# Side-chain swaps in a minibinder against a DUF2187 protein

The target is a DUF2187 domain-containing protein from Lactobacillaceae.

Target sequence: METNFQIGDRVACDKFASMSHDFVGSIERIYENSAVVEIIEHHKDDNVAVTDFHNRTVVSLKHMKKITA

Starting binder: SRARELLSLYKIQMKVLLRKVRELGIPFSDVSGKVSEFRRVARKVERSKNPNKLISELWSAFFDFQDDLYMIMEAMQ

Modelled complex:
């Protein structure tokens, strides 16, 4: 489990019940066990969910990995 | 009001998840216990004078539900 996340990190997020496919987000806020991520890349099948989320979702830190460019 | 902001996001995510429950034909009885627990904790946050102390409890209640639903969805393959 990665423990060095910070605001602005680009993260690969595992799919979960409300997102049918893996997606890419940018960390907007960090909590003890989760982060609010702005969704920046997502599969078209998740368009409705992303719209309902207003492009933001809460993701467990266990289910994200930092993307290093 | 970090707890209030977070609760607002979880309520939106609950709405999406409950839509999936209906769309996938999952009996509500399979998830109703965890939905009720989330709603109980949500009311706690709404009534609390110090809701930020409840963020971990809110997080746990939401993710317990999401994890259960995810396992059900995986089993439906």
């Amino acid at each position: 489990m990665e423990t060095n996340f910070q605001i602005g990190d680009r993260v690969a997020c595992d799919k979960f019940a409300s997102m049918s496919h893996d997606f890419v987000g940018s960390i907007e806020r960090i909590y003890e066990n989760s982060a609010v991520v702005e969704i920046i890349e997502h599969h078209k099948d998740d368009n409705v969910a992303v719209t309902d989320f207003h492009n933001r979702t809460v993701v467990s830190l266990k289910h994200m990995k930092k993307i290093t460019a | 009001s970090r707890a209030r902001e977070l609760l607002s996001l979880y309520k939106i995510q609950m709405k999406v998840l409950l839509r999936k429950v209906r769309e996938l034909g999952i009996p509500f009885s399979d998830v109703s216990g965890k939905v009720s627990e989330f709603r109980r904790v949500a009311r706690k946050v709404e009534r609390s004078k110090n809701p930020n102390k409840l963020i971990s409890e809110l997080w746990s209640a939401f993710f317990d539900f999401q994890d259960d639903l995810y396992m059900i969805m995986e089993a439906m393959q």

All structures and effects on binding described here are computed predictions, not laboratory measurements.

## The start of helix 3

The first trial changes the binder's helix 3, with aspartate in place of Asn52, glutamate in place of Trp59 and aspartate in place of Ser60. The starting design cannot be placed reliably on the target, so the old residues have no assignable contacts. Following these swaps, the binder is predicted to bind far more strongly, and it becomes the template, the design that further swaps build on.

Glu59 lies against target Glu32 and Asn33 and hydrogen-bonds to the backbone and side chains of target Asn33 and Ser34. Binder Asp52 only grazes target Glu32, and Asp60 has no lasting partner. Glu59 looks like the anchor, despite the nearby negative charge, though this trial cannot separate the swaps.

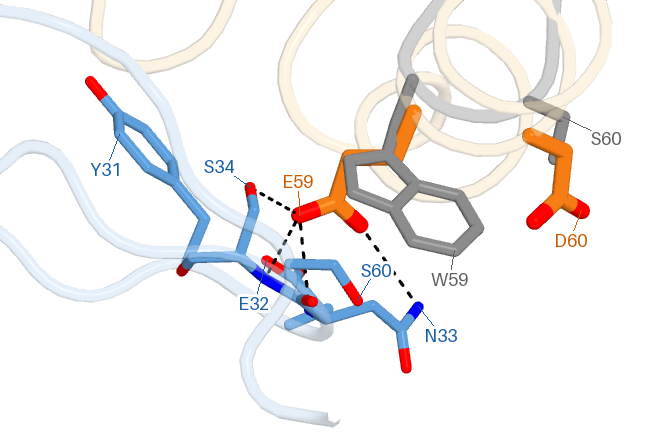
Glutamate in place of Trp59 and aspartate in place of Ser60, with old side chains gray, new ones orange, and target residues including Glu32, Asn33 and Ser34 blue. Here and below, any dashes link polar atoms that lie close in one sampled model; the text counts only contacts that most of the models share.

## Along helices 1 and 3

Next, helix 1 takes glutamate in place of Tyr10, aspartate in place of Ile12 and glutamine in place of Arg19. The old residues meet target Val58, Phe53 and Asp52 respectively, the last through a salt bridge. Predicted affinity is diminished versus the template. Glu10 only brushes the valine and the others disengage, probably because carboxylates suit hydrophobic partners poorly and glutamine cannot form an ion pair.

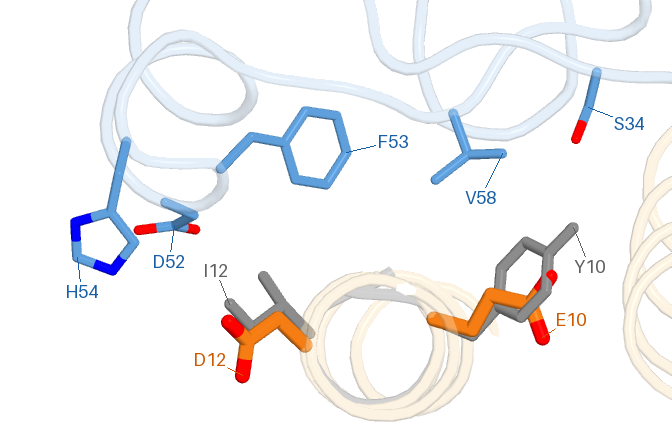
Aspartate in place of Ile12 and glutamate in place of Tyr10, with target Asp52, Phe53 and Val58.

Trial 3 puts glutamine in place of Tyr70, which reaches from helix 3 to the target loop at Phe16 and Ala17. It would seem that this leaves computed affinity lower. Glutamine touches the same residues, so the contacts offer no explanation, though a ring may cover them better.

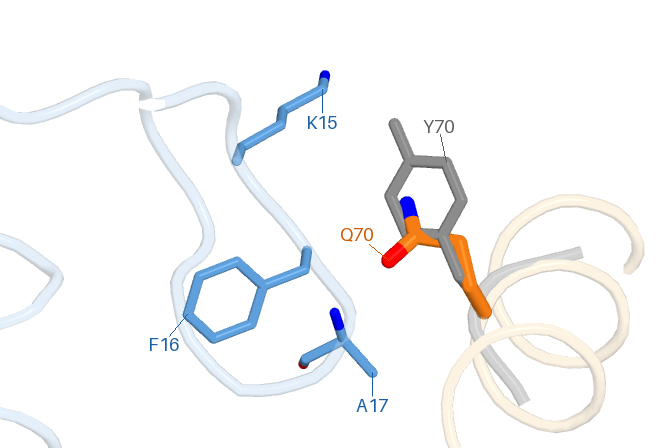
Glutamine in place of Tyr70, beside target Lys15, Phe16 and Ala17.

On helix 1, trial 4 has valine in place of Leu6, which rests on target Tyr31 and Val58. Following this swap, modelled binding is far weaker. Valine keeps the tyrosine but misses target Val58, and binder Arg2 loses hydrogen bonds to target Ile30 and Tyr31. Leucine's extra reach probably seats this end of the helix.

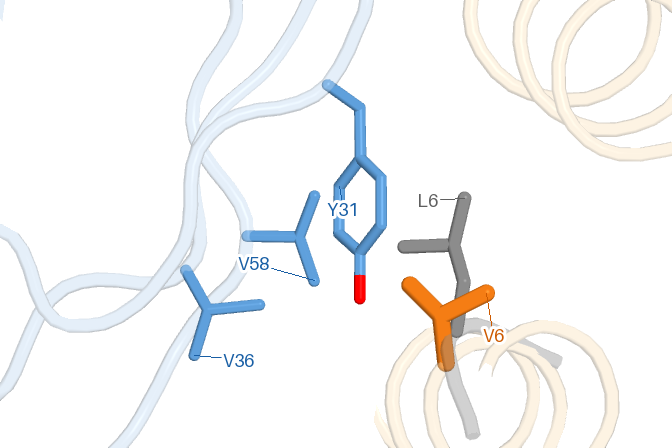
Valine in place of Leu6, with target Tyr31, Val36 and Val58.

Trial 5 combines phenylalanine in place of Glu5, tryptophan in place of Tyr10 and phenylalanine in place of Val16. Glu5 pairs with target Arg29, Tyr10 covers target Val58, and Val16 meets target Asp52 and Phe53. Predicted affinity falls sharply from the template's. The rings keep those neighbours, and position 16 adds target Ala49, but the salt bridge disappears. Lost charge pairing or excess bulk could be responsible.

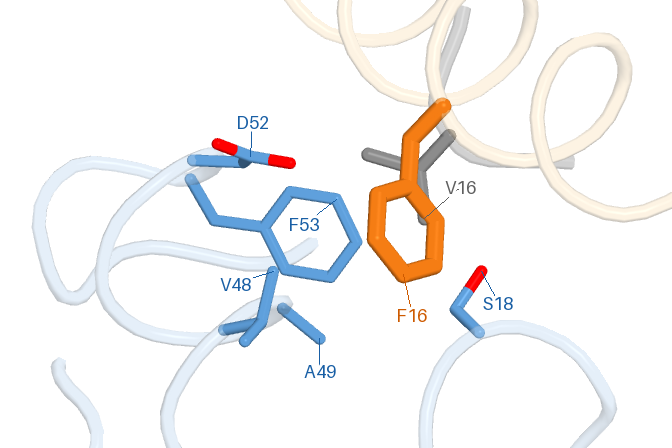
Phenylalanine in place of Val16, near target Ala49, Asp52 and Phe53.

Trial 6 puts glycine in place of Glu59, the hydrogen-bonding partner of target Asn33 and Ser34. This appears to leave predicted affinity far lower. Glycine makes no lasting contact, which supports an anchoring role for the glutamate, although glycine may also loosen helix 3.

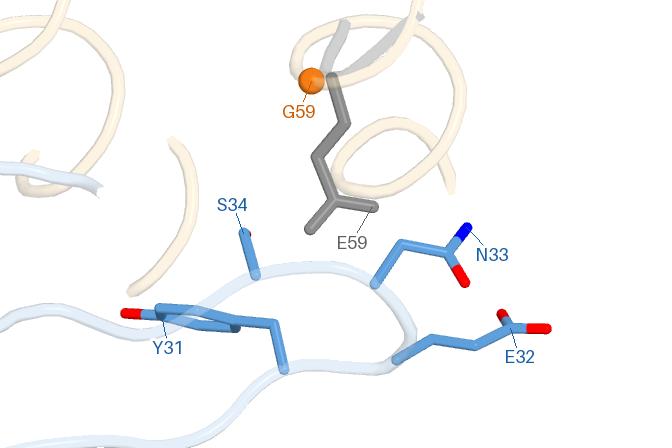
Glycine in place of Glu59, beside target Glu32, Asn33 and Ser34.

## The target's strands and their flanks

Trial 7 has phenylalanine in place of Leu9, a helix 1 residue lying on target Val36 and Val58. Following this swap, the binder is expected to bind more strongly, and it becomes the template, keeping the first trial's swaps.

The ring retains the valines and also reaches target Arg29 and Arg56. Binder Glu5 gains a hydrogen bond to target Tyr31, and binder Tyr10 to target Ser34, while binder Arg2 gives up its backbone bond to that tyrosine. A flat ring plausibly spans these strands better, since arginine side chains offer packing surface as well as charge.

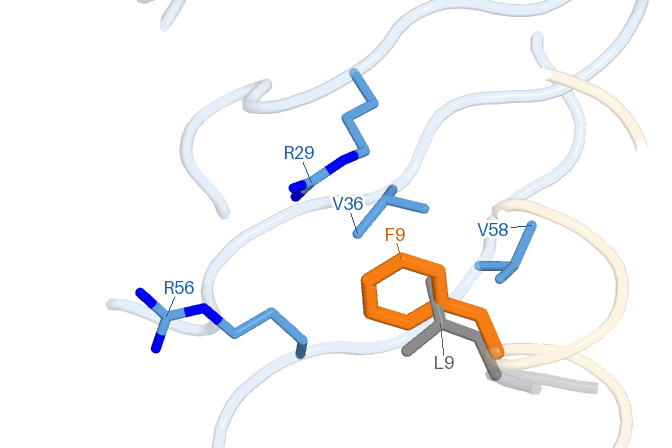
Phenylalanine in place of Leu9, among target Arg29, Val36, Arg56 and Val58.

Trial 8 brings tyrosine in place of Leu6, phenylalanine in place of Leu17 and leucine in place of Phe63. Leu6 touches target Tyr31 and Val58, Leu17 target Ala17 and Ser18, and Phe63, on helix 3, target Ser34 and Ser60. Computed affinity is greatly diminished versus the template. No reliable pose emerges, so crowding by the new rings is only a guess.

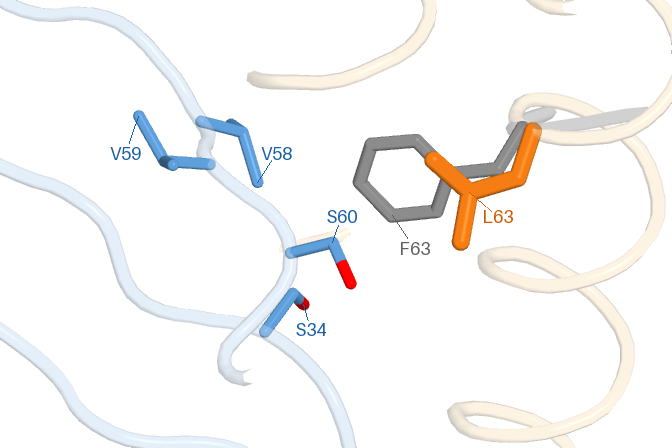
Leucine in place of Phe63, laid onto the template's pose beside target Ser34, Val58 and Ser60.

Trial 9 tries leucine in place of Ile12, histidine in place of Arg19 and valine in place of Ile55. Ile12 leans on target Phe53, Arg19 pairs with target Asp52, and Ile55, on helix 3, meets target Tyr31 and Glu32. It would seem that these leave modelled affinity much lower. The aliphatic replacements keep their partners, but histidine loses the salt bridge and binder Lys20 stops packing against target Ala17 and Ser18. The missing ion pair is a reasonable suspect, though it is not tested alone.

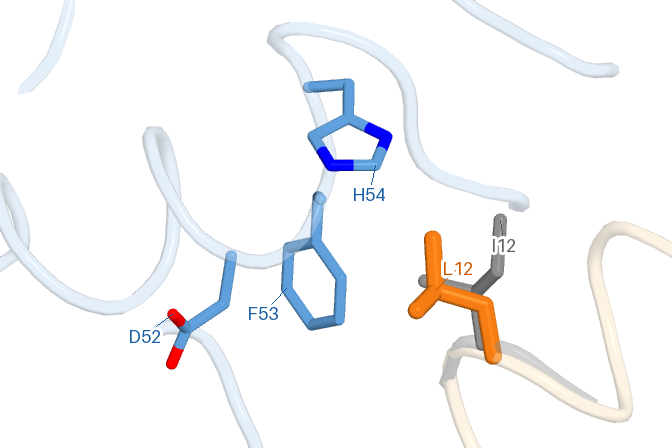
Leucine in place of Ile12, with target Asp52, Phe53 and His54.

Trial 10 puts tyrosine in place of Glu5, which forms a salt bridge with target Arg29 and a hydrogen bond with target Tyr31. Following this swap, predicted binding is weaker. Tyrosine lies against the arginine without either polar link, and binder Phe9 loses touch with that arginine. The acid may both balance its charge and hold it beside Phe9.

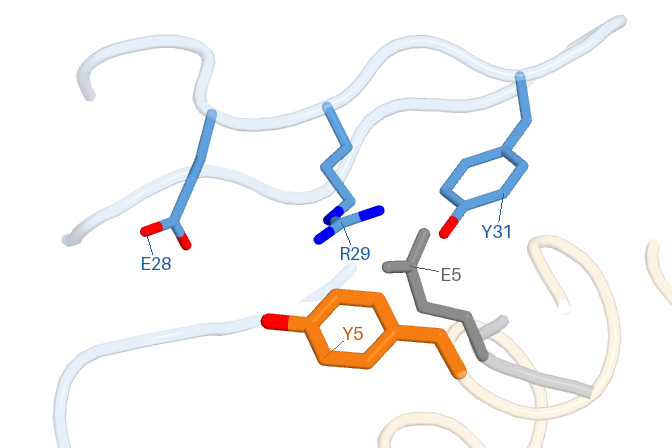
Tyrosine in place of Glu5, near target Glu28, Arg29 and Tyr31.

Trial 11 has tryptophan in place of Tyr70, over target Phe16 and Ala17. Expected affinity drops below the template's. The indole keeps those partners and adds target Lys15, so the contacts do not account for the loss. With glutamine also disfavored, tyrosine may simply have the better shape.

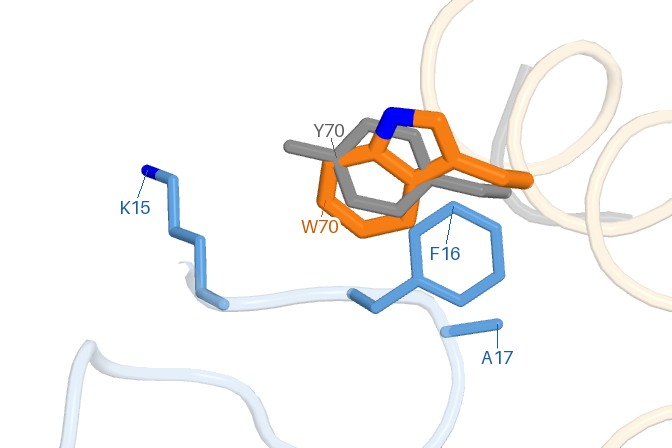
Tryptophan in place of Tyr70, with target Lys15, Phe16 and Ala17.

Trial 12 combines tyrosine in place of Arg2, tryptophan in place of Phe9 and valine in place of Met73. Arg2 engages the target's Ile30 backbone, Tyr31 ring and Glu32 charge, Phe9 spans the strands, and Met73 touches target Ala17. Together they appear to leave computed affinity far lower. Tyr2 lies on target Arg29 and Tyr31 without the hydrogen bond or salt bridge, Trp9 misses target Arg29, and Val73 loses contact. Any of these losses could contribute.

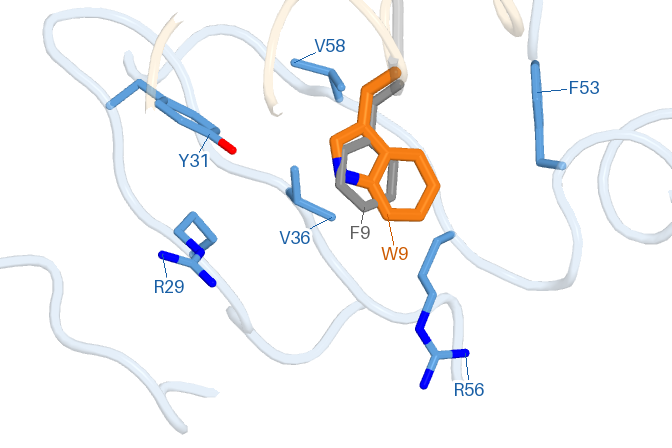
Tryptophan in place of Phe9, among target Arg29, Val36, Arg56 and Val58.

## Around target Asn33 and Val58

Trial 13 puts valine in place of Glu59, whose carboxylate bonds to target Asn33 and Ser34. Following this swap, the binder is predicted to bind far more weakly, and its placement becomes uncertain. Like glycine, valine offers no side-chain hydrogen bonds, which is probably what this site requires.

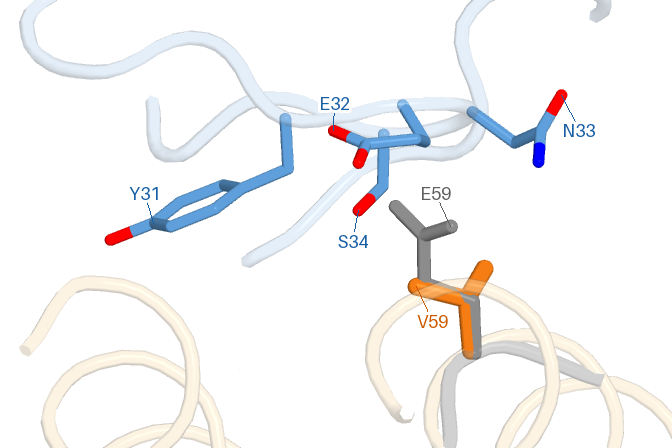
Valine in place of Glu59, laid onto the template's pose near target Glu32, Asn33 and Ser34.

Trial 14 brings phenylalanine in place of Leu6, glutamine in place of Phe9 and methionine in place of Gln66. Leu6 and Phe9 cover the patch around target Val58, while Gln66, on helix 3, meets target Phe16. Modelled affinity is severely diminished versus the template. There is no dependable pose to inspect, but a polar amide over the target's valines is a plausible liability.

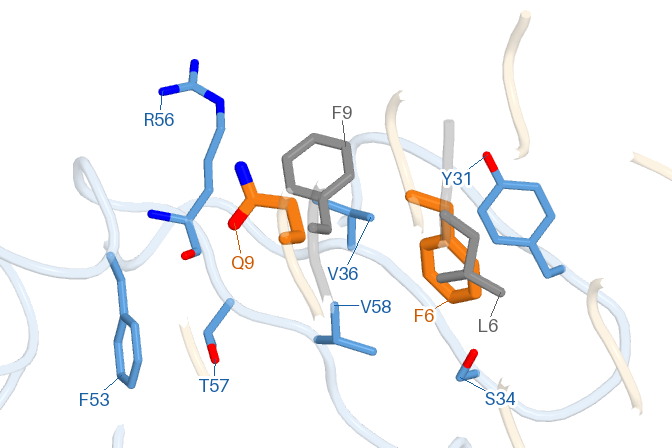
Glutamine in place of Phe9 and phenylalanine in place of Leu6, with target Tyr31, Val36 and Val58.

Trial 15 has methionine in place of Gln13, glycine in place of Asp64 and glutamine in place of Tyr70. From helix 1, Gln13 touches target Phe53 and hydrogen-bonds to target Thr57 and the Val58 backbone. Asp64 has no regular partner, and Tyr70 covers target Phe16 and Ala17. It would seem that these swaps leave predicted affinity far lower.

The binder shifts: Met13 packs without hydrogen bonds, Gln70 only skims the surface, and Arg2 leaves target Ile30, Tyr31 and Glu32. Lost polar bonds, a more flexible helix and the already unfavorable Gln70 may all contribute.

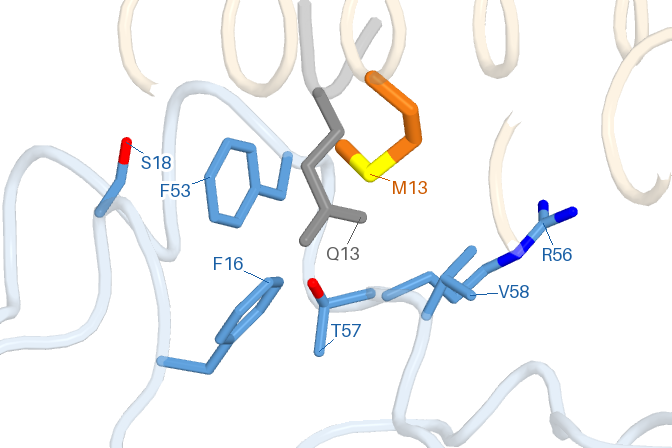
Methionine in place of Gln13, beside target Phe53, Thr57 and Val58.

Trial 16 puts aspartate in place of Glu59, shortening the side chain that bonds to target Asn33 and Ser34. Following this swap, the binder is expected to bind about as strongly as before, and the template keeps glutamate. Aspartate holds only target Asn33, to which binder Ser56 now also hydrogen-bonds. Set beside glycine and valine, this suggests that a carboxylate reaching the asparagine matters more than the full network.

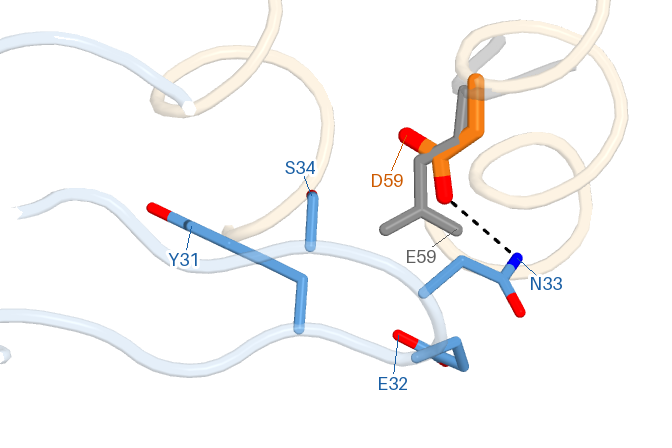
Aspartate in place of Glu59, with target Glu32, Asn33 and Ser34.

Trial 17 has proline in place of Phe63, which lies over target Ser34 and Ser60. Computed affinity declines relative to the template. Proline scarcely reaches the latter serine, binder Tyr10 loses its bond to the former, and binder Leu17 leaves target Ala17 and Ser18. Both the missing ring and a distorted helix are plausible causes.

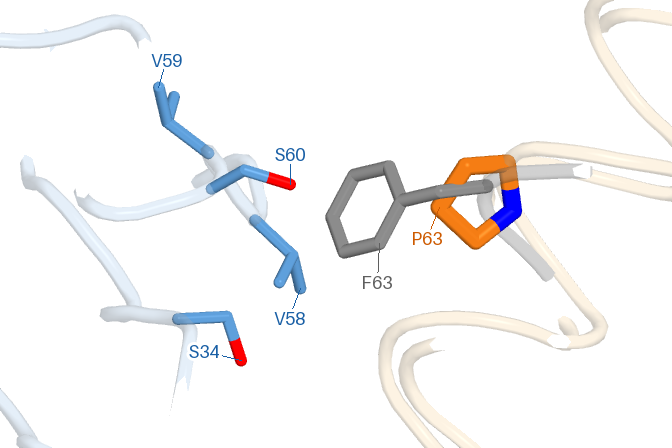
Proline in place of Phe63, near target Ser34, Val58 and Ser60.

Trial 18 puts isoleucine in place of Phe9, the ring against target Arg29, Val36, Arg56 and Val58. This appears to leave modelled affinity lower. Like the original leucine, isoleucine reaches only the valines, and hydrogen bonds from binder Glu5, Tyr10 and Gln13 are lost. These aliphatic side chains seem too small to span the site.

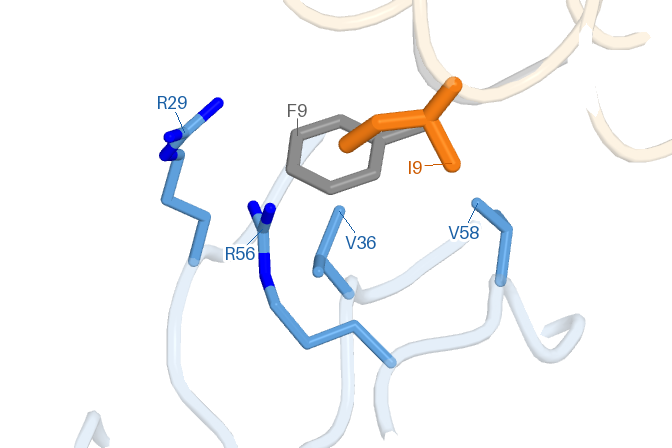
Isoleucine in place of Phe9, among target Arg29, Val36, Arg56 and Val58.

## The whole interface

The best design is the template from trial 7, carrying Phe9, Asp52, Glu59 and Asp60. It is predicted to bind far better than the start, with a confidently modelled interface.

Final binder: SRARELLSFYKIQMKVLLRKVRELGIPFSDVSGKVSEFRRVARKVERSKNPDKLISELEDAFFDFQDDLYMIMEAMQ

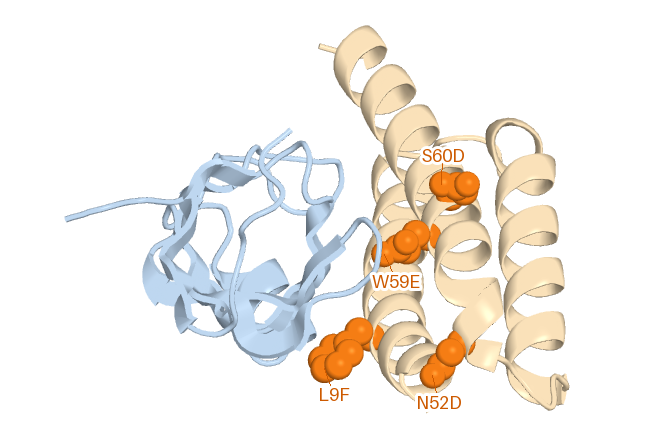
The final complex, with the target pale blue, the binder pale orange and side chains that differ from the start as orange spheres.

On helix 1, the predictions favor well-fitted hydrophobic side chains over the target's strands: leucine at position 6, long enough to reach target Val58, and phenylalanine at 9, broad enough to meet the valines and arginines together. They also favor glutamate at 5, opposite target Arg29. Binder Arg2 and Arg19, paired with target Glu32 and Asp52, and the hydrogen-bonding Gln13 look worth keeping, although that evidence comes only from combined swaps.

On helix 3, they favor glutamate or aspartate at 59 to hydrogen-bond with target Asn33, phenylalanine at 63, and tyrosine at 70 against target Phe16 and Ala17. They argue against stripping the polar group from 59, shortening 6, trading salt bridges for rings and putting proline at 63. Extra bulk is no general remedy, since a larger side chain can touch more of this target and still lower predicted affinity.